# Mutations in a minibinder against BLOC-1 subunit 7

The target was biogenesis of lysosome-related organelles complex 1 (BLOC-1) subunit 7, from Chironomidae.

Target sequence: MSDNSSVTSIDDDNTENFVENPTRELLAEGFLGFFSPIVENLDSKVKQAQLVQLNINAQLDIISAVIKDQINRQNKLDSSKLDNALRTLNIIKSKVTVVTNVLQTAQDRLQLLNQKVEASKQAQQRNNE

Starting minibinder: MKKKLSKKERRRERRRKYRALKYYAPKFAEAMATLDKNGPPAEDIVKAVDYAEKAFETYLELQ

The predicted pose of the binder on its target:
Amino acid sequence: MSDNSSVTSIDDDNTENFVENPTRELLAEGFLGFFSPIVENLDSKVKQAQLVQLNINAQLDIISAVIKDQINRQNKLDSSKLDNALRTLNIIKSKVTVVTNVLQTAQDRLQLLNQKVEASKQAQQRNNE
Amino acid sequence: MKKKLSKKERRRERRRKYRALKYYAPKFAEAMATLDKNGPPAEDIVKAVDYAEKAFETYLELQ
């Protein structure tokens, strides 16, 4: 029978040493302490990104209003560059909307994850008492 | 008492899940380091959420 760390698949009560596994239950016990602060940082990053999208939308609305006003003043002459700029801005606004929706979904996923993390932390605290 | 699997199958399943956690938890941390450096583009946020979910789900299965 081979003595290497490979699984012989029939091994009954012998504990196999896989890579870096002498403390898997200690790792599991420490996971929430490692994980929870990182999720809080991620939540902050999502909120920061949502605020950036709101600011971009506000700036795009201001720029679009200026361009629309300029087009109205020049409708008999050359407005093709302004029309093209407005078309480009509308494309950018569509992309910002997609990003806003993606961020909302990410925030919803994190909200559910945070609920599960809190439930796990409370369950772990009861076991430690 | 959850004894639906044999002892060998439970050990094999726990080893697989432990390997997954050793993969996903560092990947989540790496994704967060990228967010701290580059600001938070939505694609990097989604990736970090994906890894966070996988790491936590794997942790729950090990409990």
């Amino acid at each position: 029978m081979s003595d290497n760390s490979s699984v012989t698949s029939i091994d009954d009560d012998n504990t196999e040493n896989f890579v870096e596994n002498p403390t898997r239950e200690l790792l599991a016990e420490g996971f929430l302490g490692f994980f929870s602060p990182i999720v809080e940082n991620l939540d902050s990053k999502v909120k920061q990104a949502q605020l950036v999208q709101l600011n971009i939308n506000a700036q795009l609305d201001i720029i679009s209003a200026v361009i629309k006003d300029q087009i109205n003043r020049q409708n008999k002459l050359d407005s093709s560059k302004l029309d093209n700029a407005l078309r480009t801005l509308n494309i950018i606004k569509s992309k910002v909307t997609v990003v806003t929706n993606v961020l909302q979904t990410a925030q919803d996923r994190l909200q559910l994850l945070n609920q599960k993390v809190e439930a796990s932390k409370q369950a772990q605290q009861r076991n430690n008492e | 008492m959850k004894k639906k699997l044999s002892k060998k199958e439970r050990r094999r399943e726990r080893r697989r899940k432990y390997r997954a956690l050793k993969y996903y938890a560092p990947k989540f941390a790496e994704a967060m380091a990228t967010l701290d450096k580059n600001g938070p583009p939505a694609e990097d946020i989604v990736k970090a959420v994906d890894y966070a979910e996988k790491a936590f789900e794997t942790y729950l299965e090990l409990q």

All structures and effects were computed rather than measured, by predicting each complex and comparing the interfaces.

## K8Y

The first mutant placed tyrosine at Lys8, a residue in the binder's first helix with no consistent target contact. Predicted affinity was essentially unchanged, and the starting sequence remained the working design. Tyr8 found no lasting partner either, which probably explained the indifference.

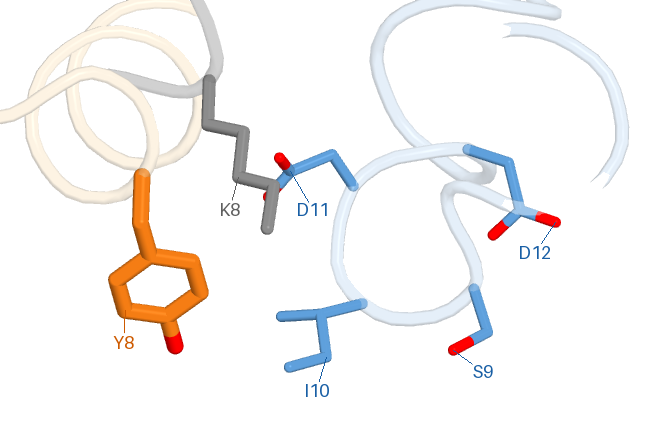
K8Y near target Ser9, Ile10, Asp11 and Asp12, with the old side chain in gray, the new one in orange and target residues in blue. Here and below, any dashes link polar atoms that lie close in one sampled model; the text follows the consensus of the predictions, so the two can differ.

## M32K

Met32, further along the first helix, lay against target Ile38, Asn41 and Leu42. Its replacement by lysine was predicted to impair binding severely. The mutant could not be placed reliably on the target, plausibly because a charged amine is costly to bury beside isoleucine and leucine.

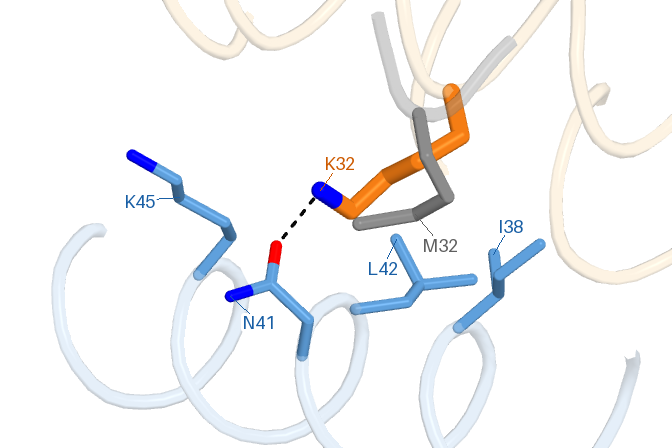
M32K with target Ile38, Asn41, Leu42 and Lys45.

## R15I

Isoleucine replaced Arg15, a first-helix residue without a regular partner on the target. The mutation was computed to be neutral and was not retained. Ile15 likewise stayed free of the target, suggesting that the charge here mattered little.

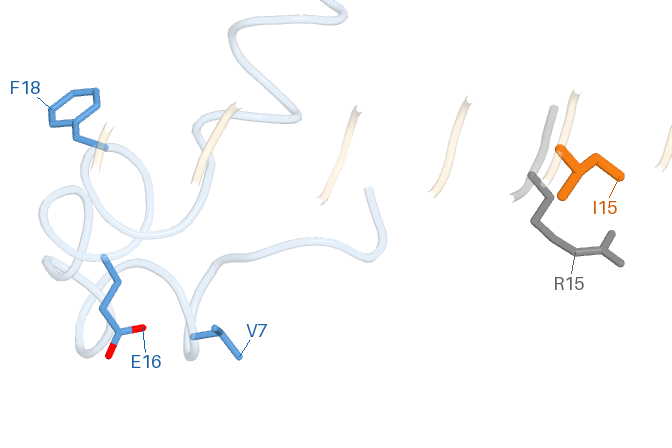
R15I near target Val7, Glu16 and Phe18.

## D50F

In the binder's second helix, Asp50 formed a salt bridge with target Arg109. With phenylalanine in its place, predicted affinity fell. The ring only grazed Arg109 and apparently offered too little to replace the charge pair.

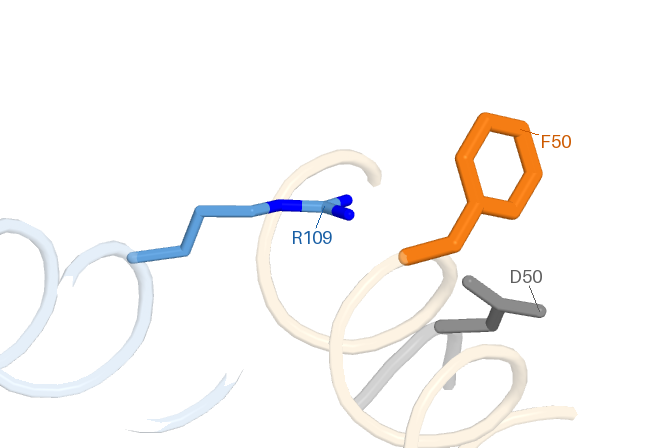
D50F beside target Arg109.

## E53V

Glu53, one helical turn away, made the binder's other salt bridge to target Arg109. Valine here was computed to be unfavorable. It made only glancing contact with target Arg109 and Leu113, and binder Arg14 no longer sat near the similarly charged target Arg24. Losing the bridge seemingly outweighed any relief of that repulsion.

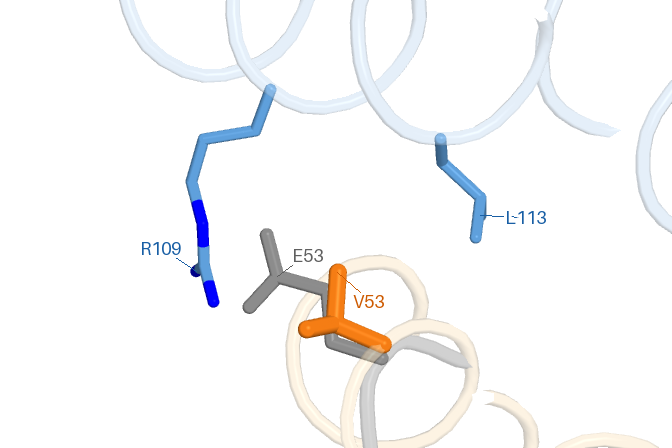
E53V with target Arg109 and Leu113.

## E53L

The next mutant exchanged the same bridging glutamate for leucine. Predicted affinity fell sharply, and no dependable binding pose emerged. Like valine, leucine could not pair with the charge of target Arg109, although the contacts did not reveal why it fared worse.

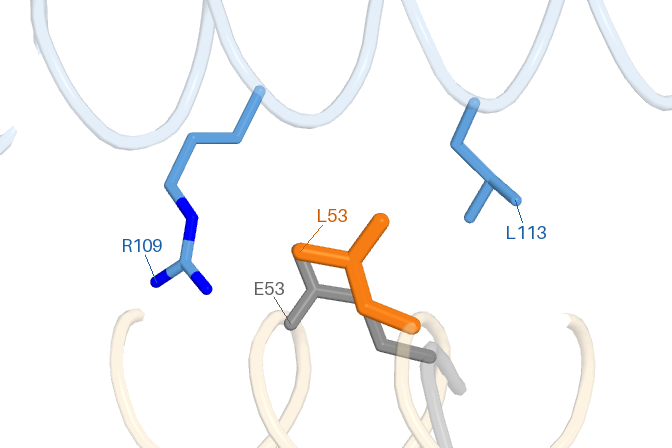
E53L with target Arg109 and Leu113.

## E53P

Proline was then substituted for Glu53, the partner of target Arg109. This mutation was predicted to diminish binding greatly, and the arrangement of the complex became uncertain. Besides removing the charge, proline may have distorted the second helix, since it cannot donate a backbone hydrogen bond.

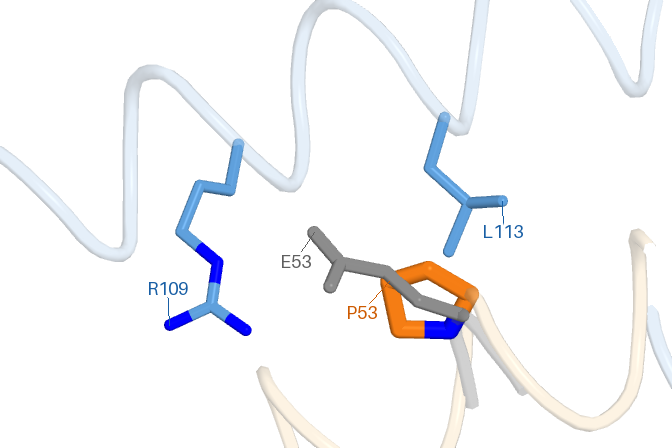
E53P laid onto the working design's pose, with target Arg109 and Leu113.

## F28W, A29L, L35Q and A52R

Four binder residues changed together. In the first helix, Phe28 had nestled among target Phe35, Ile38, Val39 and Leu42, Ala29 had lacked a stable contact, and Leu35 had brushed target Leu42 and Lys45. In the second, Ala52 had rested on target Phe35.

The combination was computed to be highly unfavorable and gave no trustworthy pose. Tryptophan and arginine may have crowded the nonpolar patch around target Phe35, but no single mutation could be blamed.

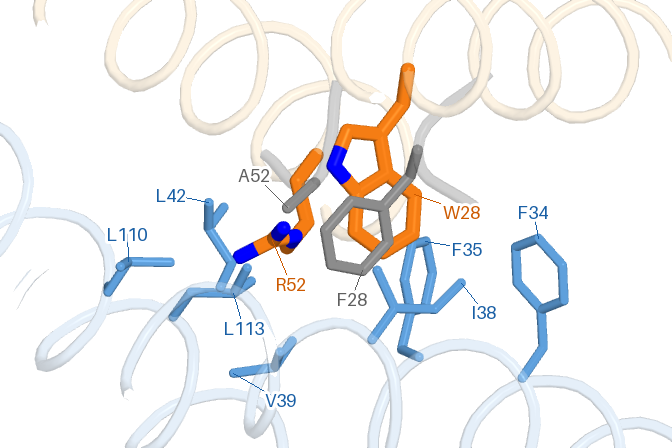
F28W and A52R among target Phe34, Phe35, Ile38, Val39, Leu42, Leu110 and Leu113.

## D36S, A52V, F56Y and Y59A

This mutant altered binder Asp36, which paired with target Lys45, and Ala52, which touched target Phe35. It also changed two second-helix aromatics: Phe56, against target Phe35, Leu113, Lys116, Val117 and Ser120, and Tyr59, against target Ala28, Phe31 and Leu32.

Predicted affinity fell steeply, leaving the binder's position unresolved. Loss of the ring at position 59 was one plausible cause, though inseparable from the other three mutations.

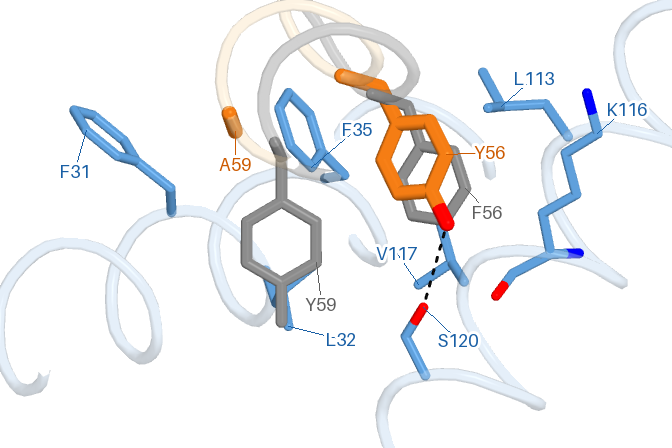
F56Y and Y59A with target Phe31, Leu32, Phe35, Leu113, Lys116, Val117 and Ser120.

## F28G

Glycine replaced binder Phe28, removing the ring that met target Phe35, Ile38, Val39 and Leu42. The mutation was predicted to impair binding drastically, and no reliable complex was obtained. Both the lost hydrophobic packing and glycine's weak preference for helices probably contributed.

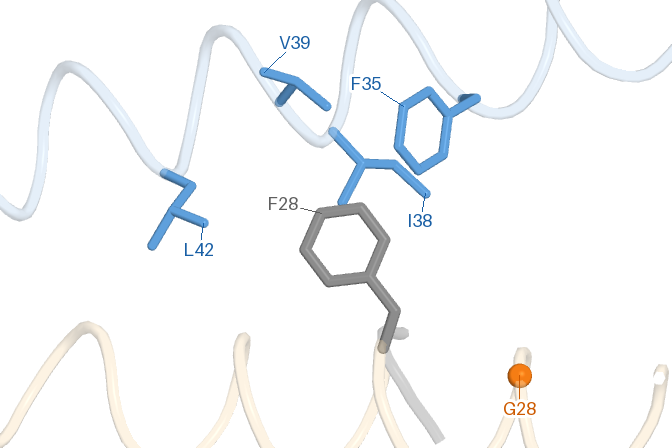
F28G laid onto the working design's pose, with target Phe35, Ile38, Val39 and Leu42.

## K7R

Lys7, early in the first helix and without a persistent target contact, became arginine. Predicted affinity held level, so the starting sequence was kept. Arg7 also stayed outside the interface. Elsewhere, binder Arg14 moved away from target Arg24 and binder Tyr18 lost touch with target Leu27, with no evident net effect.

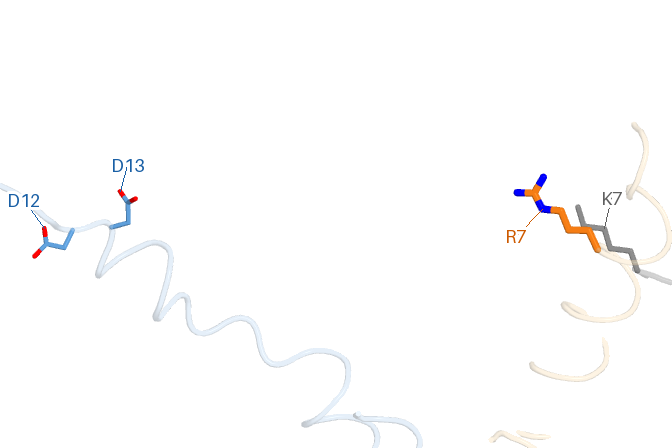
K7R near target Asp12 and Asp13.

## Y59F

This mutation removed only the hydroxyl of binder Tyr59, whose side chain lay on target Ala28, Phe31 and Leu32. It was predicted to boost binding greatly, and the mutant became the working design.

Phe59 kept those partners and added target Leu27. This nonpolar patch probably suited a plain ring better than one bearing a hydroxyl, which is costly to withdraw from water. Elsewhere, binder Arg14 gained a hydrogen bond to the backbone of target Pro22, binder Tyr18 met the same proline, and binder Ala25 reached target Phe34. The salt bridge from binder Asp36 to target Lys45 was lost.

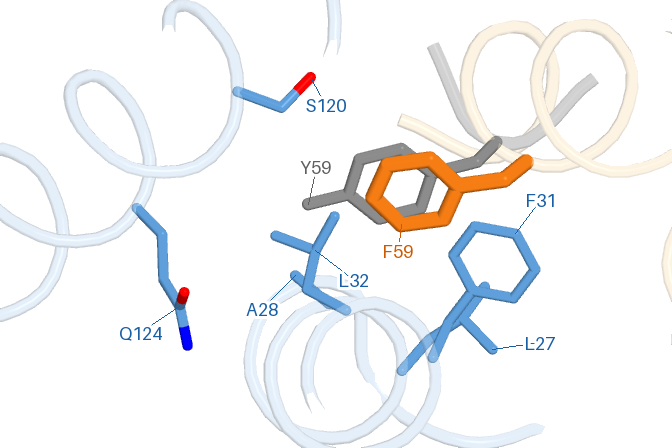
Y59F with target Leu27, Ala28, Phe31, Leu32, Ser120 and Gln124.

## R14S, Y18F, L35E and A42P

In the new working design, Arg14 hydrogen-bonded to target Asn21 and the Pro22 backbone, while Tyr18 leaned on target Glu20 and Pro22. Binder Leu35 and Ala42 touched target Lys45 and Leu103, respectively. Mutating all four was computed to be strongly unfavorable.

Binder Ser14 and Phe18 held no lasting contacts, whereas Glu35 bridged to target Lys45 and Pro42 lay on target Val99. Among other shifts, binder Ala55 and Phe56 left target Phe31. Release of the target loop around Pro22 may have outweighed the new contacts, but the individual effects were not isolated.

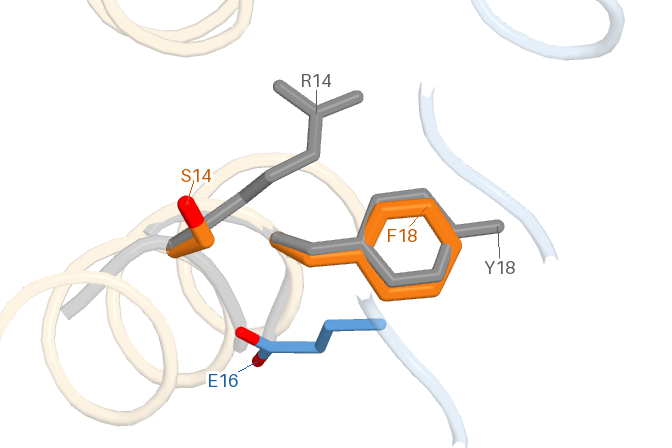
Y18F and R14S near target Glu16, with the previous binder laid onto the new pose.

## P40V

Pro40 occupied the loop between the binder's helices and touched target Lys45. When it became valine, predicted affinity fell sharply. No convincing pose remained, perhaps because a β-branched residue fitted poorly with the backbone shape of this turn.

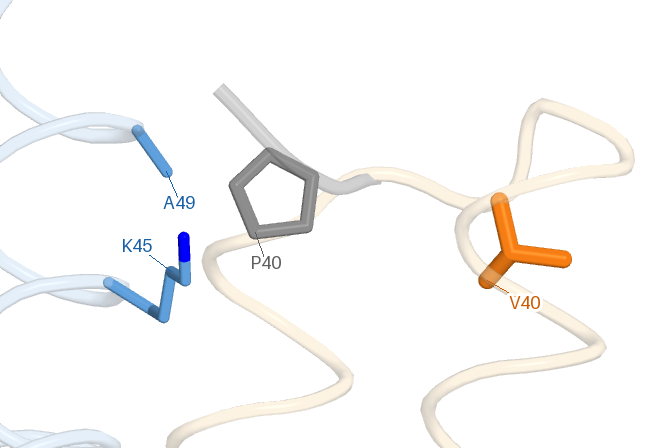
P40V laid onto the working design's pose, with target Lys45 and Ala49.

## K4N, A29V, K47I and V49I

Of these binder residues, Lys4 in the N-terminal loop and Lys47 in the second helix had no regular target partners. Ala29 touched target Phe34, and Val49 lay against target Arg109 and Leu110. Together the mutations were predicted to improve binding, and all four entered the working design.

Ile49 extended its contacts to target Leu42 and Ala106, Val29 stayed on target Phe34, and Asn4 and Ile47 remained unengaged. Binder Tyr18 slipped off target Pro22. Fuller packing by Ile49 was a reasonable explanation, although no mutant tested it alone.

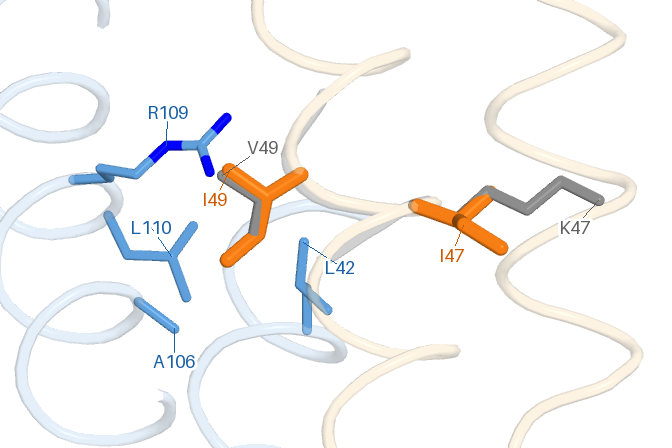
V49I and K47I with target Leu42, Ala106, Arg109 and Leu110.

## P40N

The binder's loop residue Pro40, still against target Lys45, was now changed to asparagine. Predicted affinity rose, and the mutation was carried forward.

Asn40 preserved the contact with Lys45, while binder Met32 also reached that lysine and binder Asp36 regained its salt bridge to it. Asparagine and proline are both common in turns, unlike valine, and the more adaptable asparagine may have let nearby residues settle around Lys45.

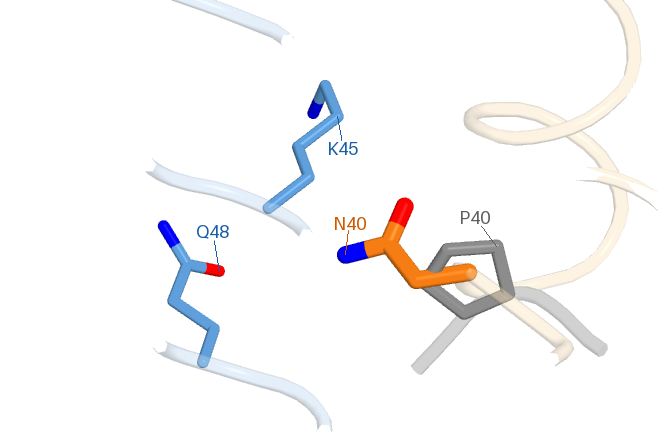
P40N with target Lys45 and Gln48, the previous binder laid onto the new pose.

## A52F

Binder Ala52, whose methyl group rested on target Phe35, was enlarged to phenylalanine. The mutation was predicted to diminish binding.

The new ring reached target Phe31, Val39, Leu113 and Val117, but binder Phe56 lost its hold on target Phe35 and Leu113, and binder Ala25 shifted from target Phe34 to Phe35. Despite some added contacts, the extra bulk appeared to displace packing that already fitted well.

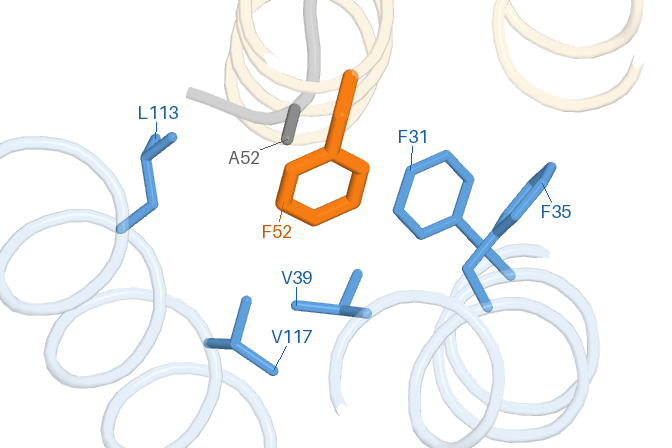
A52F among target Phe31, Phe35, Val39, Leu113 and Val117.

## R15M

Methionine replaced binder Arg15, which by now lightly brushed target Asn21. No appreciable change in binding was predicted, and the working design stood. Met15 had no consistent partner, as expected for a peripheral position, and a new contact between binder Arg11 and target Glu16 brought no apparent benefit.

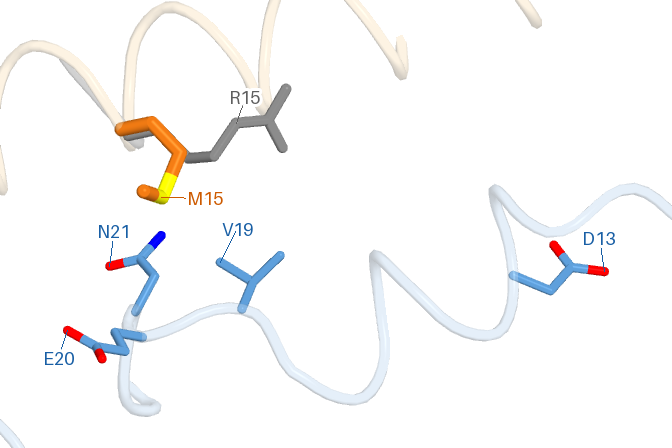
R15M near target Asp13, Val19, Glu20 and Asn21.

## The final design and what the predictions favored

The best design carried K4N, A29V, P40N, K47I, V49I and Y59F, and its predicted binding was far better than that of the starting minibinder.

Final sequence: MKKNLSKKERRRERRRKYRALKYYAPKFVEAMATLDKNGNPAEDIVIAIDYAEKAFETFLELQ

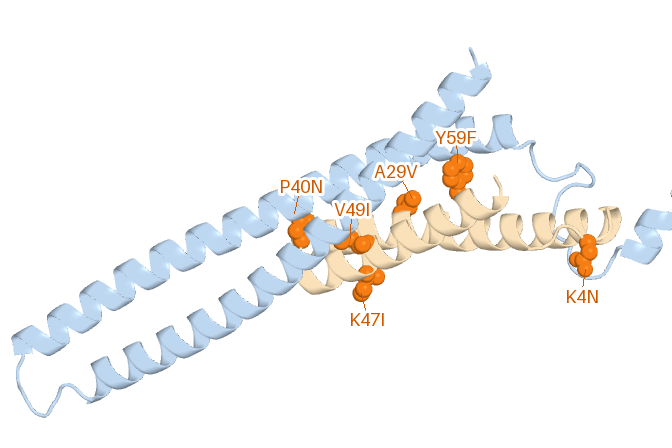
The final complex, with the target in pale blue, the binder in pale orange and side chains that differ from the start as orange spheres.

The predictions favored a hydrophobic face spanning both binder helices. Phe28 and Met32 covered the target around Ile38 and Leu42, while Phe56 reached from target Phe31 and Phe35 to Leu113 and Val117. The clearest gain came from phenylalanine, without tyrosine's hydroxyl, at position 59 against target Leu27, Ala28, Phe31 and Leu32. Position 52 did best as a small alanine, and the slightly larger Val29 and Ile49 were supported only as part of a group.

Around this face, predicted binding was best with acidic residues at binder positions 50 and 53 opposite target Arg109, and asparagine at loop position 40 beside target Lys45. Binder positions 7, 8 and 15 were indifferent to the substitutions tried. The predictions argued against lysine at position 32, glycine at 28, a bulky ring at 52, valine at 40, and nonpolar replacements for either acid paired with target Arg109.